Engineer: The target is a Vibrio N-acetyltransferase domain-containing protein, with this sequence: MQIRPITVNDIDHFISLWNRVYEEGEYLRSPAPDKAMLSEVITRVEKESIPQFVAFDGKRLVGSIEIFPAEMCGYEGGEFARTGILGIHIDRHYRNQGLGKKLLTTAIQSGWQYGYDTIALNVYKTNHPAIALYEKFGFEHCGELGEVLLTNGKYLMSQKMVLKHP

The starting minibinder is: MTPREAAAEALRRDAAGLGLDKDDPIVQKLALAAVRQYERRHGPFDVDDPEVRATLRARLANFVYAYLFPGVPPLPD

All structures and effects here come from comparing computed predictions, not from measurement.

What does F63E do in the binder's third helix?

Analyst: It is predicted to bind far worse. Phe63 rests against the target's Met72, Cys73 and Gly74, whereas the glutamate variant finds no reliable pose. A charge probably suits this largely nonpolar patch poorly.

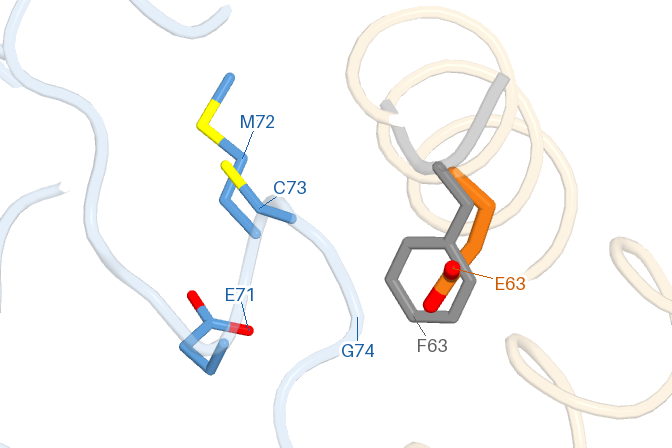
F63E overlaid on the earlier pose near target Met72, Cys73 and Gly74, with the old side chain gray, the new orange and target residues blue. Each close-up shows one of several predicted models, with close polar atoms joined by dashes; the discussion ignores those that don't recur across predictions.

Engineer: And R41H+A61W+N62L, across the second and third helices?

Analyst: The modelled interaction gets much weaker, leaving the pose uncertain. In the template, Arg41 forms a salt bridge with target Glu71, while Ala61 and Asn62 touch target Glu40 and Met72, respectively. Tryptophan may crowd the interface, but no mutation can be singled out.

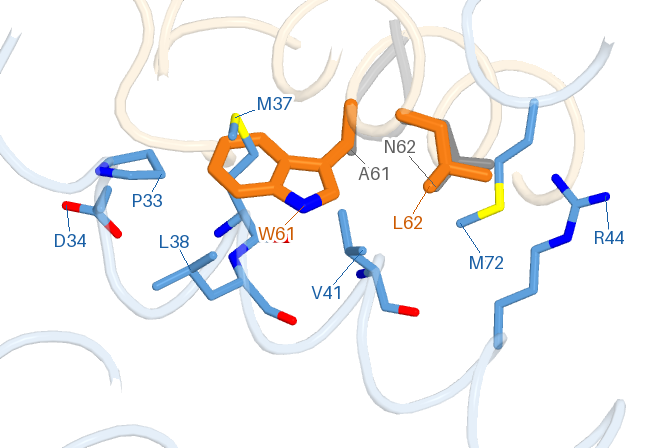
A61W and N62L overlaid on the earlier pose near target Met37, Val41 and Met72.

Engineer: What about L68F in the third helix, with V72D+P74A in the following loop?

Analyst: That is predicted to diminish binding sharply. The binder shifts, and its position 68 trades target Trp18 and Pro33 for Ser30. The new aspartate and alanine reach target Tyr124 and Tyr27, replacing residues that made little contact. Losing the leucine's fit is one possible cause.

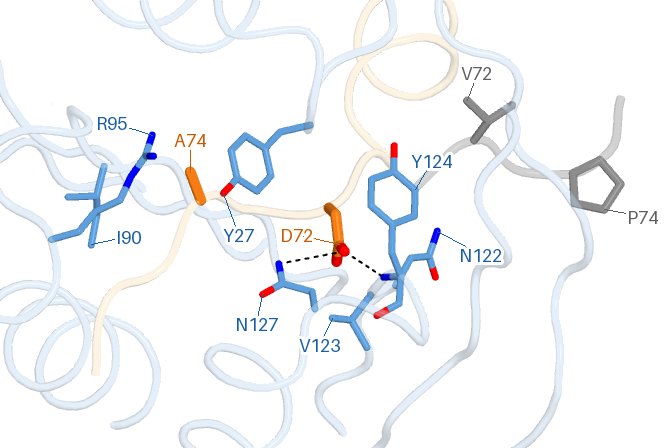
V72D and P74A near target Tyr27 and Tyr124, with the old binder overlaid on the new pose.

Engineer: How does Y65H fare in the third helix?

Analyst: It is far inferior by the score, with no dependable pose. Tyr65 fills a pocket of target Phe14, Trp18, Met37, Leu38, Val41 and Phe68, and hydrogen-bonds to target Glu66. Histidine is probably too small and polar to do both jobs.

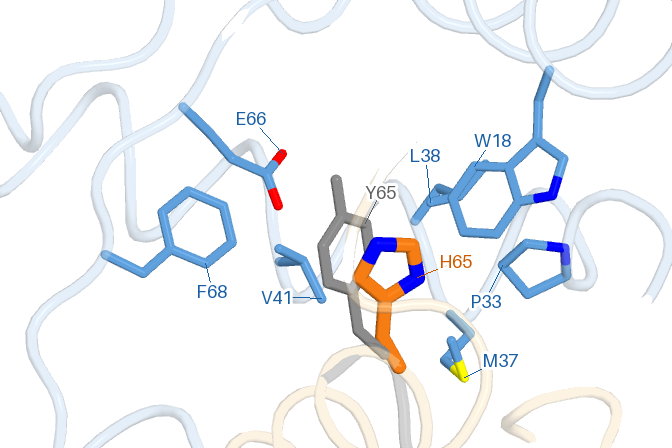
Y65H overlaid on the earlier pose near target Trp18, Glu66 and Phe68.

Engineer: And R40P, in the second helix?

Analyst: It is predicted to bind much more weakly. Arg40's salt bridge to target Glu76 disappears and the binder moves. Proline may also distort the helix, so the lost charge need not be the whole cause.

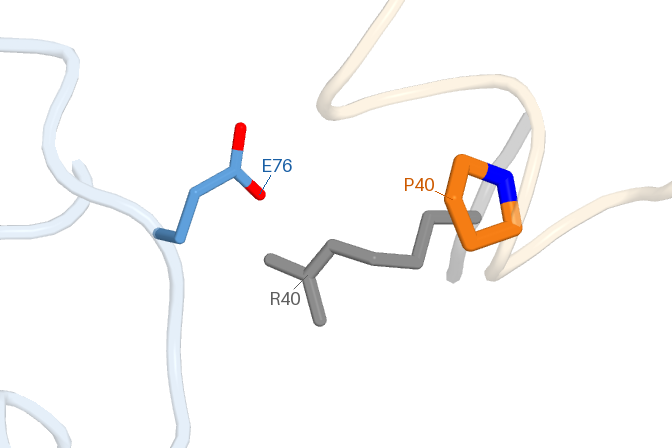
R40P beside target Glu76.

Engineer: What happens with L75P, in the tail loop?

Analyst: It is predicted to bind better and becomes the template. Leu75 has no lasting contact, and proline only grazes target Gly74. Contacts explain little here, though proline might stiffen the tail.

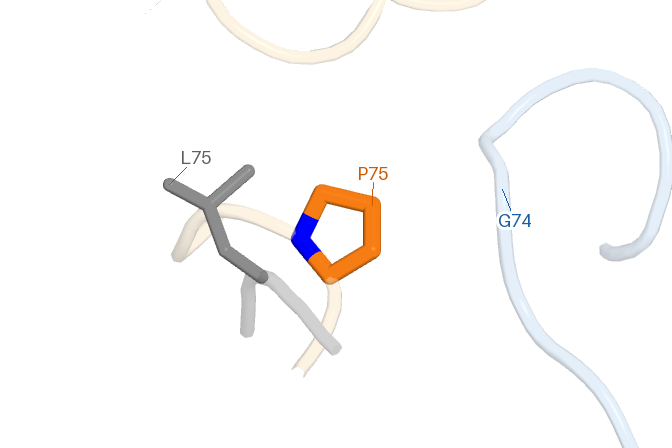
L75P beside target Gly74.

Engineer: Next, I26E+N62G+P70Q, in the second and third helices?

Analyst: Predicted binding is about the same, so the template stays. Binder position 26 remains out of contact, and glycine gives up Asn62's hydrogen bond to target Arg44. Where Pro70 merely brushes target Asn122, glutamine hydrogen-bonds to target Glu66 and the Ile85 backbone. Gains and losses may cancel.

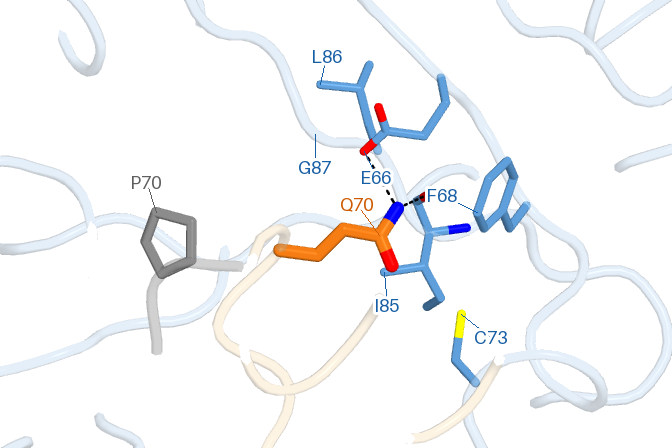
P70Q near target Glu66 and Ile85, with the old binder overlaid on the new pose.

Engineer: And R41G alone, in the second helix?

Analyst: The modelled interaction is essentially unchanged, and the template keeps Arg41. Glycine loses the contact with target Glu71, which suggests that contact contributes little.

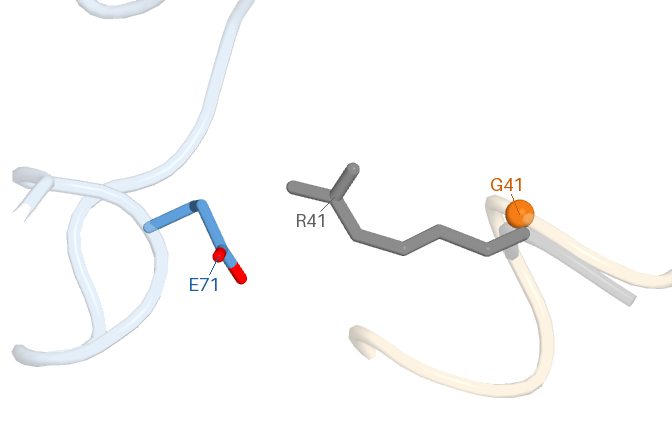
R41G beside target Glu71.

Engineer: What does Y65W do in the pocket?

Analyst: It is predicted to bind far worse. Tryptophan still touches target Phe14, Leu38, Val41 and Phe68, but loses Trp18, Met37 and the hydrogen bond to Glu66. The pocket seems to need tyrosine's shape and hydroxyl more than extra bulk.

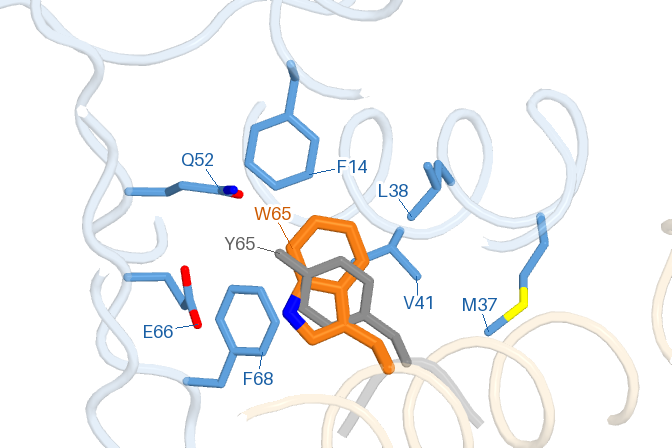
Y65W among target Phe14, Leu38, Val41, Glu66 and Phe68.

Engineer: And L68S, a turn further along?

Analyst: The modelled interaction gets much weaker. Serine keeps target Trp18 but loses Pro33, and the binder's Phe69 comes away from target Trp18 and His89. Leucine's nonpolar bulk may help seat this end of the helix.

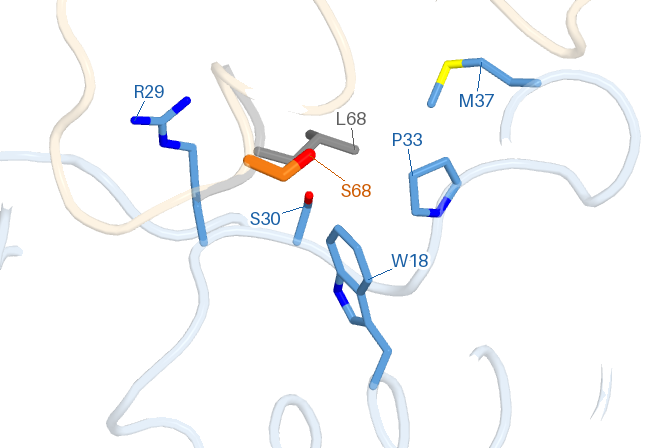
L68S near target Trp18 and Pro33.

Engineer: How about V64I+G71S+P75N, spanning the third helix and tail?

Analyst: The variant is inferior by the score. Isoleucine keeps valine's contact with target Met37, serine only skims target Asn122 as glycine does, and asparagine reaches target Pro129. The tail gains contacts, so these changes don't readily explain the decline.

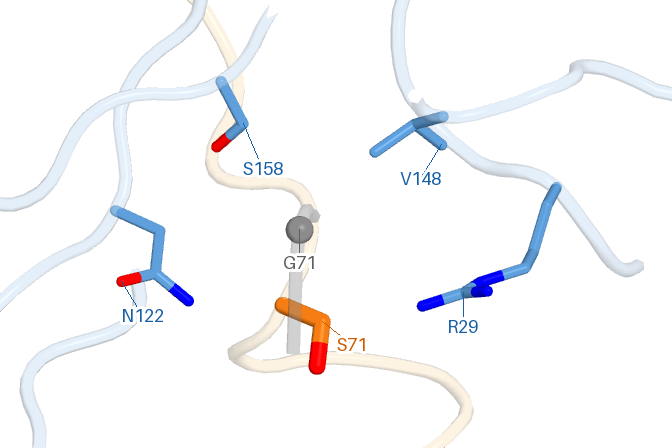
G71S near target Arg29 and Asn122.

Engineer: And A61V, in the third helix?

Analyst: It is predicted to bind more weakly. Valine keeps alanine's contact with target Glu40 and adds Met37. Its branched side chain may fit this spot awkwardly, or simply favor a helix less.

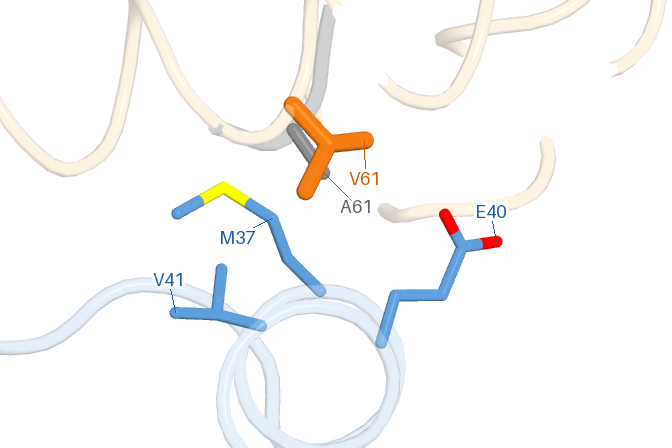
A61V near target Met37, Glu40 and Val41.

Engineer: What about Y65S?

Analyst: It is predicted to diminish binding severely, and no trustworthy pose emerges. Serine has a hydroxyl, but presumably cannot fill the target's pocket or reach its Glu66 as tyrosine does.

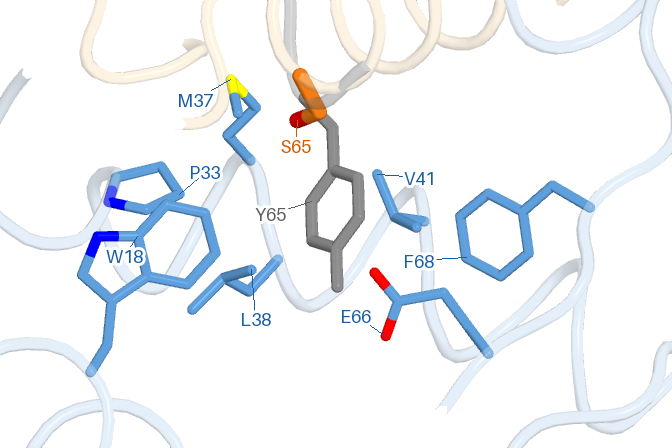
Y65S overlaid on the earlier pose near target Trp18, Glu66 and Phe68.

Engineer: And F69R, near the end of the third helix?

Analyst: It is predicted to boost binding and is carried forward. Phe69 lies against target Trp18, Glu66, Gly87 and His89. Arginine instead forms a salt bridge with that Glu66 and hydrogen-bonds to the target's Ile85 backbone, while binder Gly71 gains bonds to target Tyr124 and Ser158. Pairing with the acidic residue plausibly drives the gain.

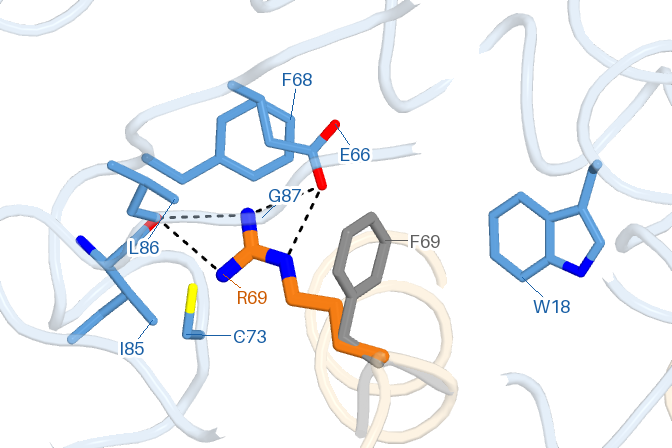
F69R near target Trp18, Glu66 and Ile85.

Engineer: What follows from L68N+P70F+V72G, where helix meets tail?

Analyst: Predicted binding holds about level, and the template stands. Asparagine swaps leucine's nonpolar contacts for a hydrogen bond to target Ser30, while glycine keeps valine's backbone bond to target Arg29. Position 70 leaves target Tyr27, Leu28 and Tyr124 to lie across Phe68, Ile85, Leu86 and Gly87. That packing may offset losing the leucine.

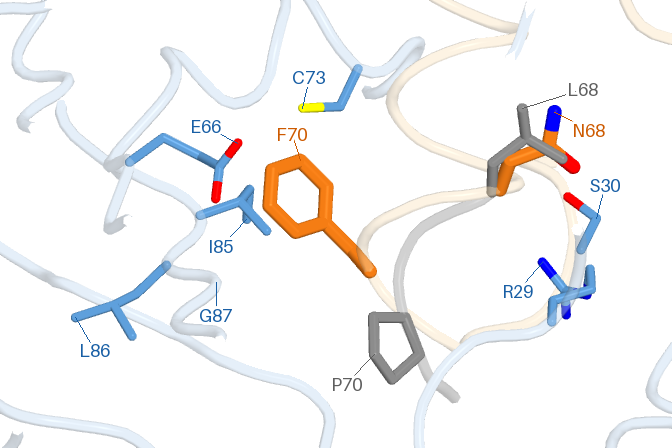
P70F and L68N near target Ser30, Ile85 and Leu86, with the old binder overlaid on the new pose.

Engineer: And F63I, in the third helix?

Analyst: It is predicted to bind worse. Isoleucine retains target Gly74 but loses Met72 and Cys73. Being nonpolar appears insufficient, as the ring covers more of the patch.

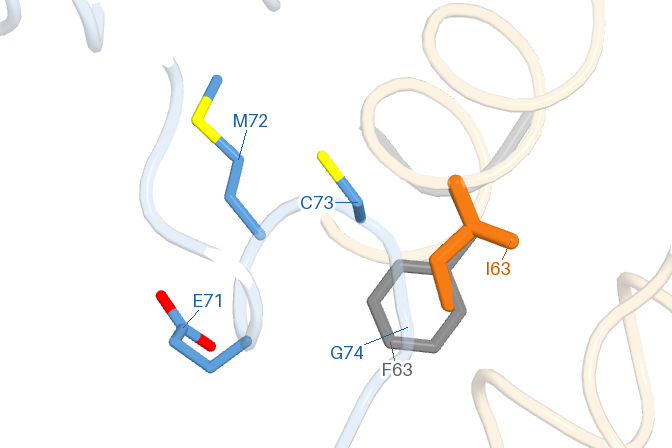
F63I near target Met72, Cys73 and Gly74.

Engineer: How does T55D+N62A+P70M fare, all in the third helix?

Analyst: The modelled interaction gets stronger, and this becomes the template. Binder position 55 makes no steady contact either way, and alanine keeps asparagine's contact with target Met72. Methionine leaves proline's site for target Glu66, Phe68, Ile85, Leu86 and Gly87, with a backbone bond to Asn122. Binder Arg69 moves from target Ile85 toward Phe14 and Trp18. Methionine's packing is a plausible contributor, but no variant isolates it.

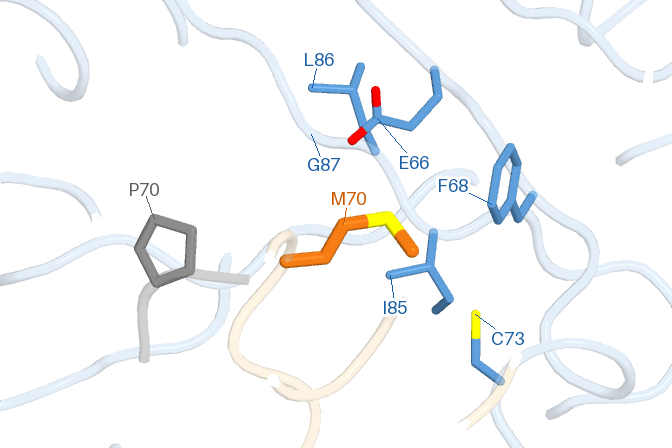
P70M near target Phe68, Ile85 and Leu86, with the old binder overlaid on the new pose.

Engineer: Which design is best overall?

Analyst: That one, carrying T55D+N62A+F69R+P70M+L75P. It is predicted to bind far more tightly than the start, with a confidently modelled interface. Its sequence is: MTPREAAAEALRRDAAGLGLDKDDPIVQKLALAAVRQYERRHGPFDVDDPEVRADLRARLAAFVYAYLRMGVPPPPD

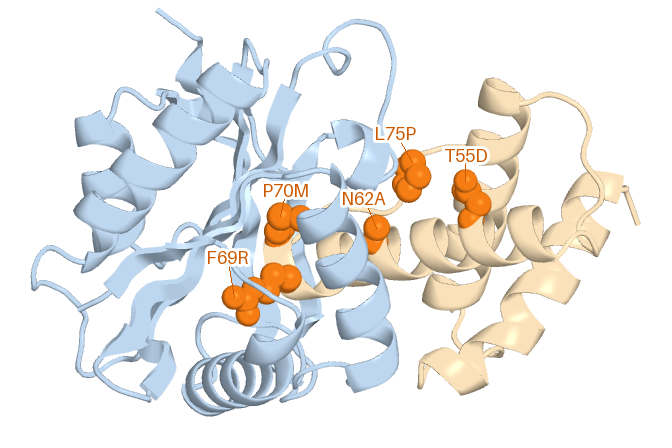
The final complex, with the target pale blue, the binder pale orange and side chains differing from the start as orange spheres.

Engineer: What does this target want from a binder?

Analyst: The predictions favor an interface built on the binder's third helix. Tyr65 fills the target's hydrophobic pocket and bonds to its Glu66, Phe63 covers target Met72 through Gly74, and Leu68 meets target Trp18 and Pro33. Binder Arg69 pairs with target Glu66, and Arg40, from the second helix, with target Glu76.

They also favor alanine at binder position 61, proline at 75 and, less certainly, methionine at 70 against the target's strands. Binder Arg41 appears dispensable. They disfavor histidine, tryptophan or serine at binder position 65, losing the ring at 63, serine at 68, valine at 61 and proline at 40.